Biochemist: How does a nanobody grip a surface where exposed hydrophobic side chains lie beside arginines and glutamates? It has to cover the greasy parts without stripping water from charges it cannot pair. That is the problem on this ACT domain-containing protein from Caldivirga.

The target sequence is MCRVVGEVGNVFGQVYRSMLASPSGLFVFLIALPNRSGTLARLTSRLAELNLNLITTYAYSVSEDLAMALLVYEAKDGLFEKAIEELRKGGAMVREAYEIKITRVLS

The starting nanobody is DVQLVESGGGLVQPGGSLRLSCAASESSISDLQVAWYRQGPGEQRELVAVIFLLDITYYADSVKGRFTISRDNAKNMVYLLMSNLRPEDTAVYYCNRDTNSPWGQGTQVTVSS

The two are predicted to dock like this:
Amino acid sequence: MCRVVGEVGNVFGQVYRSMLASPSGLFVFLIALPNRSGTLARLTSRLAELNLNLITTYAYSVSEDLAMALLVYEAKDGLFEKAIEELRKGGAMVREAYEIKITRVLS
Amino acid sequence: DVQLVESGGGLVQPGGSLRLSCAASESSISDLQVAWYRQGPGEQRELVAVIFLLDITYYADSVKGRFTISRDNAKNMVYLLMSNLRPEDTAVYYCNRDTNSPWGQGTQVTVSS
């Protein structure tokens, strides 16, 4: 049996593994933020105050001024829009945001 | 949701300058990060400049050194000062807090001799 798993770029692999780990679904945020110490930590702290569980994160610098981050959280009903607003209040631009439902099918 | 309105576009010759304005209503601009985007004919909307909280800025490589984004909290405005304009800067310009927010009508900038 051949299994092809793309690990190039890392983003697909992180989301896929997160889907396997969170049967209740996922919040996935692609954000732009200042490329400065402590910015990402402040953002994740704000979402922790909503009792959202961080599954994984991947961040990279675009330039010396701009960074991008992928944040993956366990979904919690009713908190999707609130999480977006907290990221904005923490200084992020939310470029993409997804609320993903996971329905397992027989394999 | 926050409403941002663009203005200040127009027709300008190559090498000229324009200042675009992004006006907030119902919210204080000091609590927002604001970005300027542009969309040329037949193109996708692209990020041009960002002003984050604490006035940290970012510029796309194509405009760095020619465009300046700034904030005036007293007037509740964000500005994009465009200098040394080129024909390829011709586009509809939009300001928005992020791509997950509703877009305004934009303001047309045309650089033509």
């Amino acid at each position: 049996m051949c299994r092809v798993v793309g690990e190039v770029g890392n983003v697909f692999g992180q989301v896929y593994r997160s889907m396997l780990a969170s049967p209740s679904g996922l919040f996935v945020f692609l954000i732009a933020l200042p490329n400065r110490s402590g910015t990402l930590a402040r953002l994740t702290s704000r979402l922790a105050e909503l009792n959202l569980n961080l599954i994984t994160t991947y961040a990279y610098s675009v330039s010396e001024d701009l960074a991008m981050a992928l944040l993956v959280y366990e979904a919690k009903d009713g908190l999707f829009e609130k999480a977006i607003e907290e990221l904005r209040k923490g200084g992020a631009m939310v470029r993409e945001a997804y609320e993903i439902k996971i329905t397992r099918v027989l394999s | 949701d926050v409403q941002l309105v663009e203005s200040g576009g127009g027709l300008v010759q190559p090498g000229g300058s324009l200042r675009l304005s992004c006006a907030a209503s119902e919210s204080s601009i000091s609590d927002l990060q604001v970005a300027w985007y542009r969309q040329g004919p037949g193109e996708q909307r692209e990020l041009v400049a960002v002003i984050f909280l604490l006035d940290i800025t970012y510029y796309a490589d194509s405009v760095k050194g020619r465009f300046t984004i700034s904030r005036d909290n007293a007037k509740n405005m964000v500005y994009l000062l465009m200098s040394n304009l080129r024909p390829e800067d011709t586009a509809v310009y939009y300001c928005n807090r992020d791509t997950n927010s509703p877009w305004g009508q934009g303001t047309q900038v045309t650089v033509s001799s």

Structural biologist: Every structure and binding effect we discuss is computed, with nothing measured. Numbering runs sequentially along each chain, without an antibody scheme.

Biochemist: In the binder's CDR1, Gln33 hydrogen-bonds to the backbone of target Arg88 and Ala92 and rests against Gly91 and Met93. What does Gln33 to Ser do?

Structural biologist: Predicted binding is about the same, so the starting design remains the incumbent, our best so far. Serine only grazes Gly91 and Met93, while binder Asn100 gains a hydrogen bond to the backbone of target Val94. The glutamine's bonds may be dispensable, or the new one may compensate.

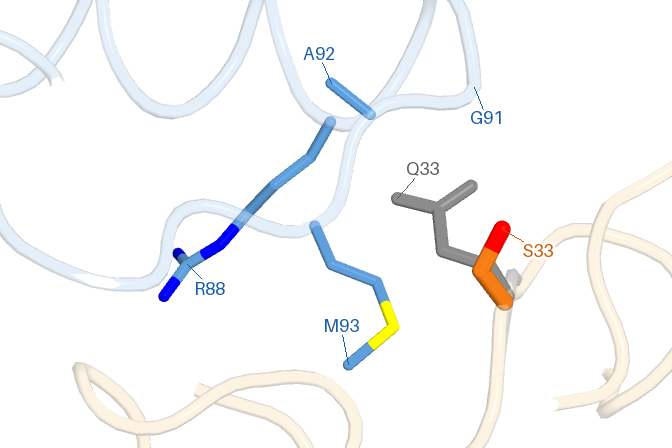
Gln33 to Ser beside target Arg88, Gly91, Ala92 and Met93, with the old side chain gray, the new one orange and target residues blue. These views use one predicted model apiece and draw its polar contacts as dashes; only those that persist from model to model count as bonds in the text.

Biochemist: Tyr58 in CDR2 lies against target Leu66. What about Tyr58 to Asn?

Structural biologist: That variant is predicted to bind more weakly. It has no reliable modelled pose, so I can only infer that the ring's contact with Leu66 is missed.

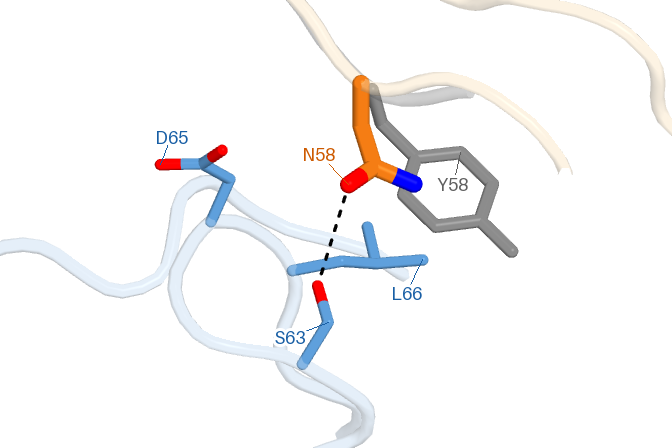
Tyr58 to Asn, with target Ser63, Asp65 and Leu66.

Biochemist: Asp98 in CDR3 forms a salt bridge with target Arg88, touches Met93 and Val94, and hydrogen-bonds to the Val94 backbone. How does Asp98 to Gln fare?

Structural biologist: The swap is predicted to impair binding. The new contacts are uncertain, but losing the negative charge opposite Arg88 is a plausible cause.

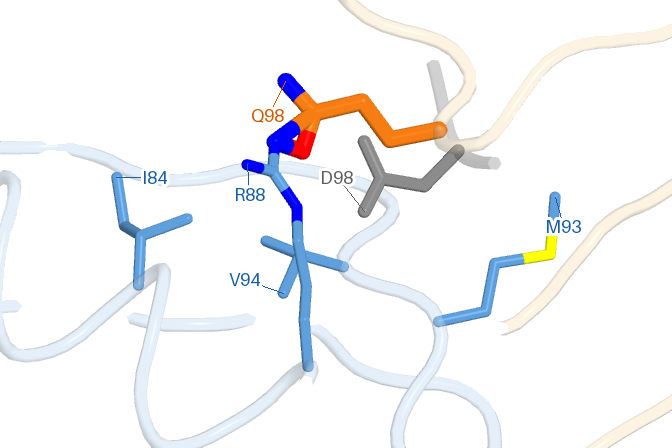
Asp98 to Gln, with target Ile84, Arg88, Met93 and Val94.

Biochemist: Back at Gln33, with its hydrogen bonds to the target backbone, what happens with Gln33 to Val?

Structural biologist: Predicted binding is stronger, and this variant becomes the incumbent. Valine gives up those bonds but stays against target Gly91 and Met93, while binder Phe52 loses its Met93 contact. A compact nonpolar group probably suits this patch, since it costs less to take out of water than an amide.

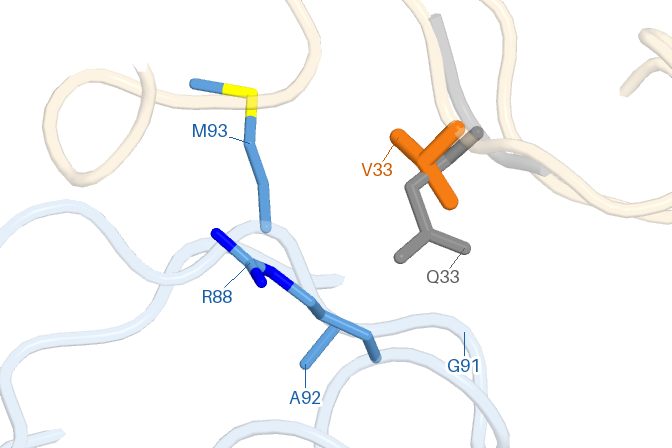
Gln33 to Val, with target Arg88, Gly91, Ala92 and Met93.

Biochemist: In this incumbent, CDR3's Arg97 leans on target Arg88, bringing two positive charges close. And Arg97 to Leu?

Structural biologist: It is predicted to bind more weakly. Leucine still touches Arg88, and target Met93 gains binder Leu47 as a neighbor but loses Val33 and Ala35. That rearrangement may outweigh any relief from repulsion. Arginine can also pair with target Glu85, as it does in the starting design.

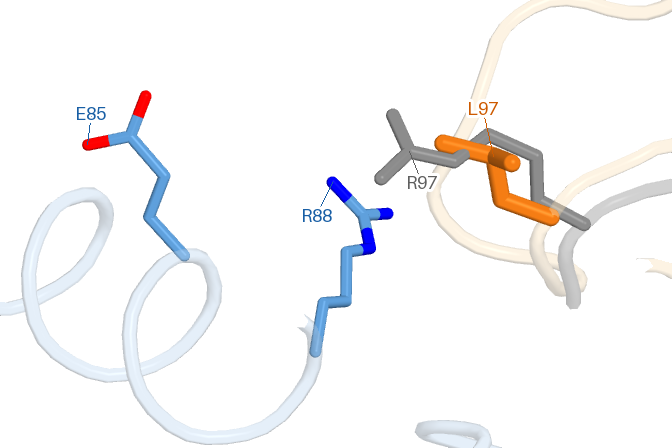
Arg97 to Leu, with target Glu85 and Arg88.

Biochemist: Binder Asp98 still pairs with target Arg88. What does Asp98 to Gln do with Val33 present?

Structural biologist: Predicted binding is far weaker. Again no trustworthy pose emerges, though the result suggests that a neutral amide cannot stand in for the carboxylate.

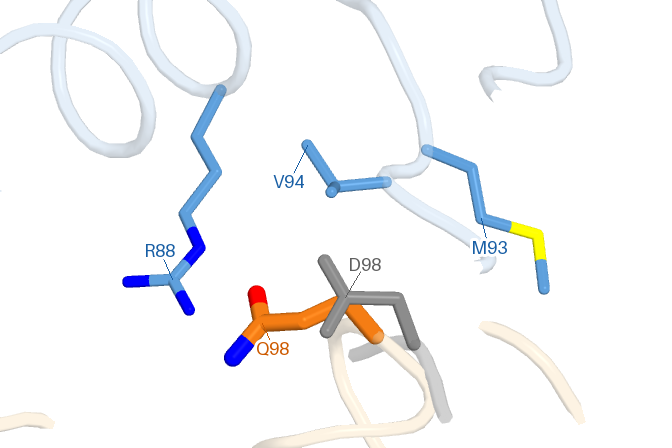
Asp98 to Gln, with target Arg88, Met93 and Val94.

Biochemist: Binder Tyr58 now touches both target Asp65 and Leu66. What about Tyr58 to Gly?

Structural biologist: This is predicted to impair binding, and the binder's placement becomes uncertain. Glycine removes the side chain and loosens the backbone, and either could contribute.

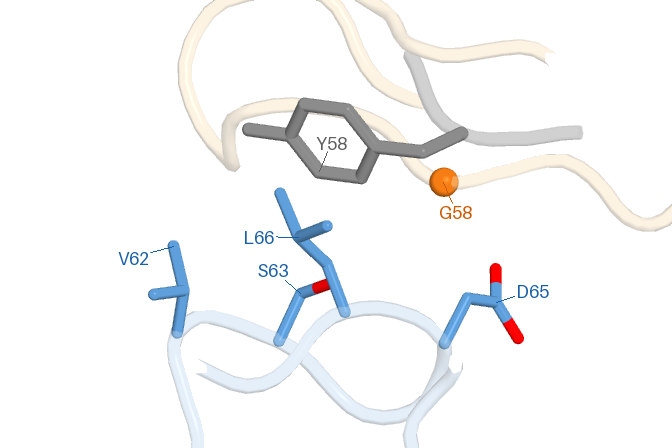
Tyr58 to Gly, with target Val62, Ser63, Asp65 and Leu66.

Biochemist: Leu32 in CDR1 makes no consistent contact with the target. Does Leu32 to Ile matter?

Structural biologist: Predicted binding is essentially unchanged, and the incumbent stays. Isoleucine finds no lasting contact either, which probably explains it.

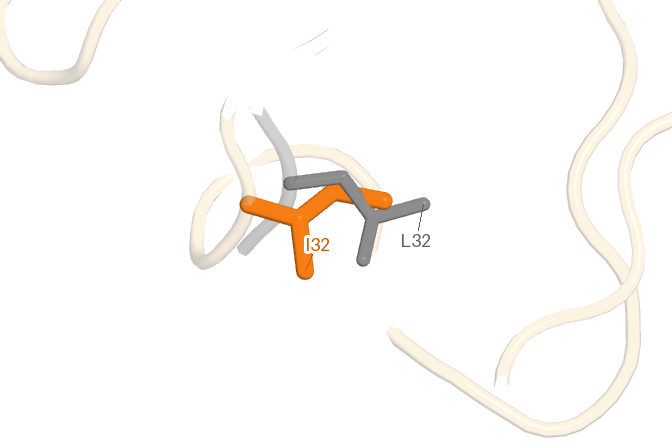
Leu32 to Ile, with no target residue near enough to draw.

Biochemist: Suppose the ring against target Asp65 and Leu66 is exchanged by Tyr58 to Asp?

Structural biologist: The variant is predicted to bind far more weakly. With no dependable pose the reason is conjecture, but it removes the ring and could put a negative charge beside Asp65.

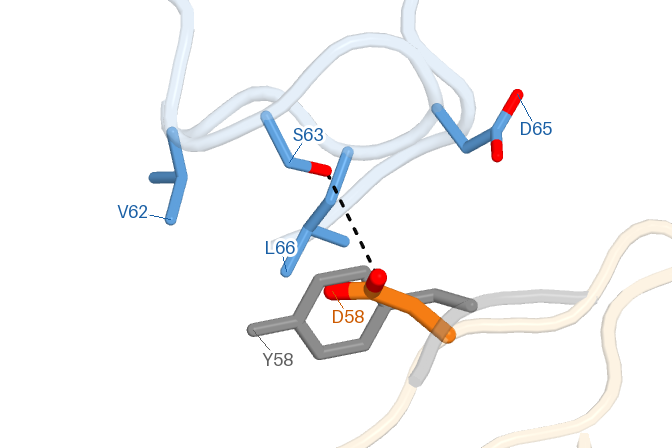
Tyr58 to Asp, with target Val62, Ser63, Asp65 and Leu66.

Biochemist: Besides pairing with target Arg88, binder Asp98 touches the nonpolar Met93 and Val94. How about Asp98 to Ile?

Structural biologist: That is predicted to impair binding severely, and its contacts cannot be assigned with confidence. With both a polar and a greasy neutral replacement faring poorly, the charge probably matters, perhaps along with aspartate's small size.

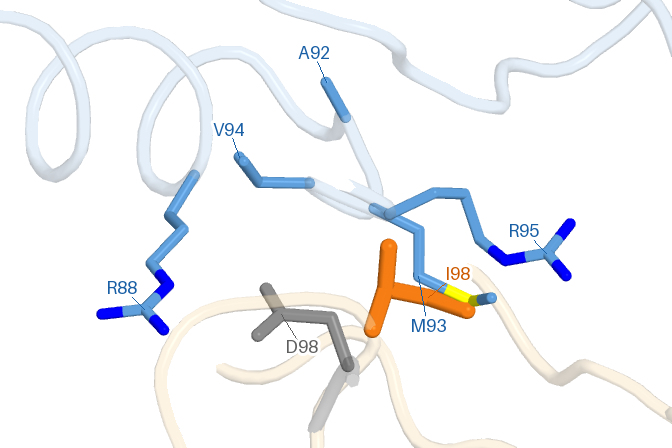
Asp98 to Ile, laid onto the earlier design's pose, with target Arg88, Met93, Val94 and Arg95.

Biochemist: And Tyr58 to Pro, where the tyrosine meets target Asp65 and Leu66?

Structural biologist: Predicted binding holds about level, so the incumbent keeps tyrosine. Proline retains both contacts, and binder Ile56 also reaches Asp65. Target Met93 trades binder Val33 and Ala35 for Leu47. Proline's ring may supply a workable surface, helped by a shift in the interface.

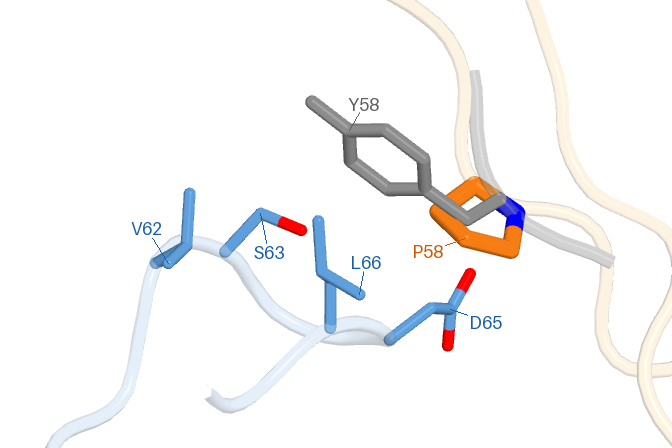
Tyr58 to Pro, with target Val62, Ser63, Asp65 and Leu66.

Biochemist: Asn100 in CDR3 only brushes target Ile84, Arg88, Val94, Arg95 and Ala97. What comes of Asn100 to Met?

Structural biologist: It is predicted to improve binding, and Met100 joins Val33 in the incumbent. Methionine lies along target Val94, Arg95, Glu96 and Ala97, and binder Phe52 regains target Met93. The long, flexible side chain likely covers parts of this strand that asparagine hardly reaches.

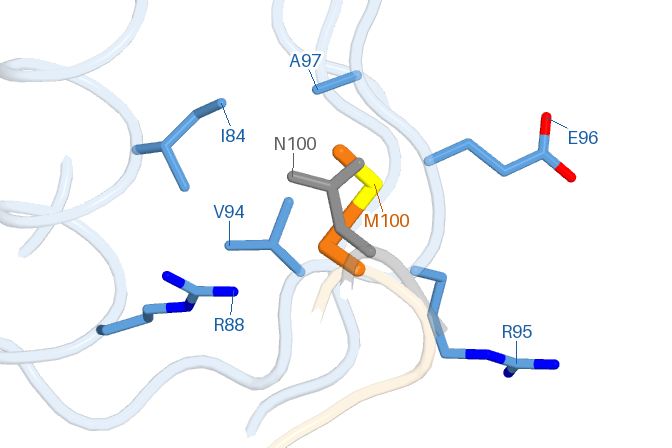
Asn100 to Met, with target Ile84, Arg88 and Val94 through Ala97.

Biochemist: Next door, Thr99 hydrogen-bonds to the backbone of target Arg95. What about Thr99 to Glu?

Structural biologist: This variant is predicted to bind far more tightly and becomes the incumbent. In place of the backbone bond, glutamate rests against Arg95 and forms a salt bridge with it, while binder Phe52 loses target Met93 again. The new charge pair is the likely source of the gain.

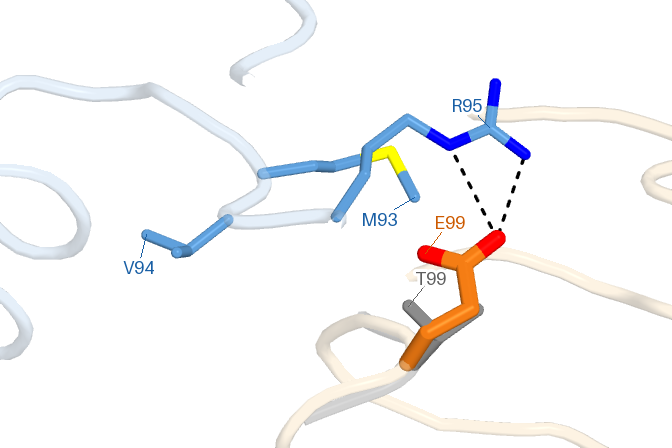
Thr99 to Glu, with target Met93, Val94 and Arg95.

Biochemist: Here binder Tyr58 sits against target Leu66. How does Tyr58 to Leu compare?

Structural biologist: Predicted binding is far weaker. Leucine still touches Leu66, and binder Phe52 recovers target Met93, so the contacts don't explain the loss. Since proline is tolerated, albeit in an earlier incumbent, shape may count for more than hydrophobicity.

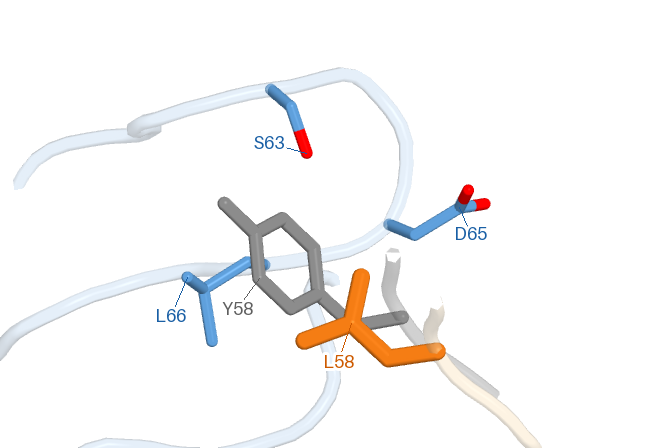
Tyr58 to Leu, with target Ser63, Asp65 and Leu66.

Biochemist: Ser101 in CDR3 hydrogen-bonds to target Arg88. What does Ser101 to Arg do?

Structural biologist: It is predicted to impair binding greatly. The hydrogen bond disappears, and the new arginine scarcely reaches Arg88. A bulky positive group is probably repelled where a small hydroxyl fits.

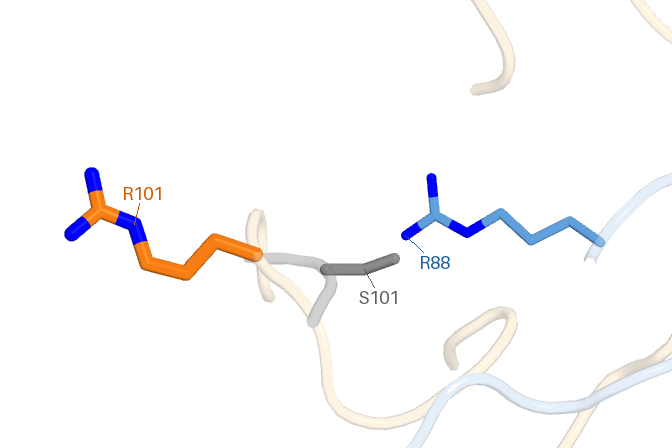
Ser101 to Arg, with target Arg88.

Biochemist: Thr57 in CDR2 has only glancing contact with target Asp65. And Thr57 to Lys?

Structural biologist: There is little change in predicted binding, so threonine stays. Lysine also just skims Asp65, apparently without forming a useful charge pair.

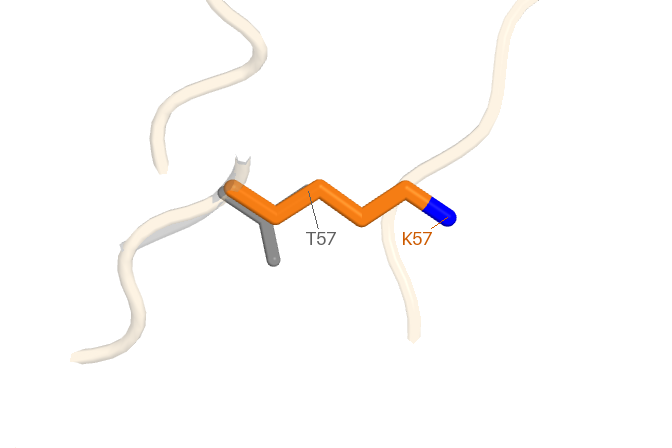
Thr57 to Lys, with no target residue close enough to show.

Biochemist: Binder Leu32 still lacks a stable target contact. What does Leu32 to Ile do in this incumbent?

Structural biologist: Predicted binding is again about the same, and the swap is not kept. Isoleucine likewise seems to sit outside the interface.

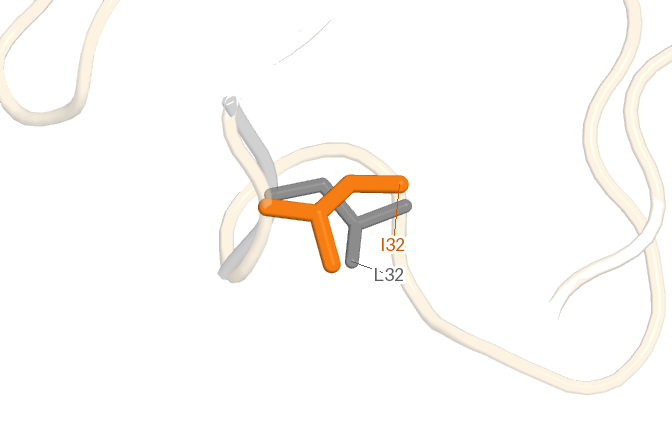
Leu32 to Ile, with no target residue within drawing range.

Biochemist: Which design comes out best overall?

Structural biologist: The one combining Gln33 to Val, Asn100 to Met and Thr99 to Glu. It is predicted to bind far more tightly than the start, with a confidently modelled interface.

Its sequence is DVQLVESGGGLVQPGGSLRLSCAASESSISDLVVAWYRQGPGEQRELVAVIFLLDITYYADSVKGRFTISRDNAKNMVYLLMSNLRPEDTAVYYCNRDEMSPWGQGTQVTVSS

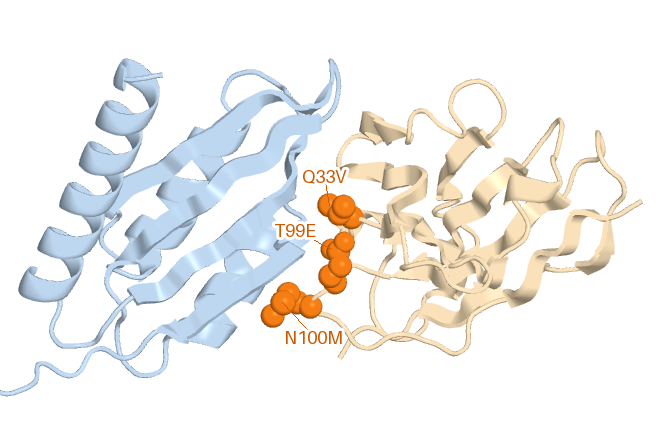
The whole final complex, with the target pale blue, the binder pale orange and side chains that differ from the start as orange spheres.

Biochemist: So what does this target want from a binder?

Structural biologist: The predictions favor acidic CDR3 residues facing the target's arginines: Asp98 for Arg88 and Glu99 for Arg95. Around them, they favor a small hydrogen-bonding Ser101, a long nonpolar Met100 along the target strand, and keeping Arg97, which pairs with target Glu85 in the final model.

They also favor nonpolar cover for target Met93, supplied by binder Val33, Ala35 and Val50. In CDR2, Phe52 covers target Ala32, Leu33, Pro34 and Leu66, Leu53 meets target Gly91, and Ile56 meets target Pro34 and Arg36. Of those binder positions only 33 is varied, so the others' roles rest on modelled contacts alone. Binder position 58, against target Leu66, does best with tyrosine or proline.

The changes to avoid, on these predictions, are neutral replacements for Asp98, arginine at 101, leucine at 97, and asparagine, glycine, aspartate or leucine at 58.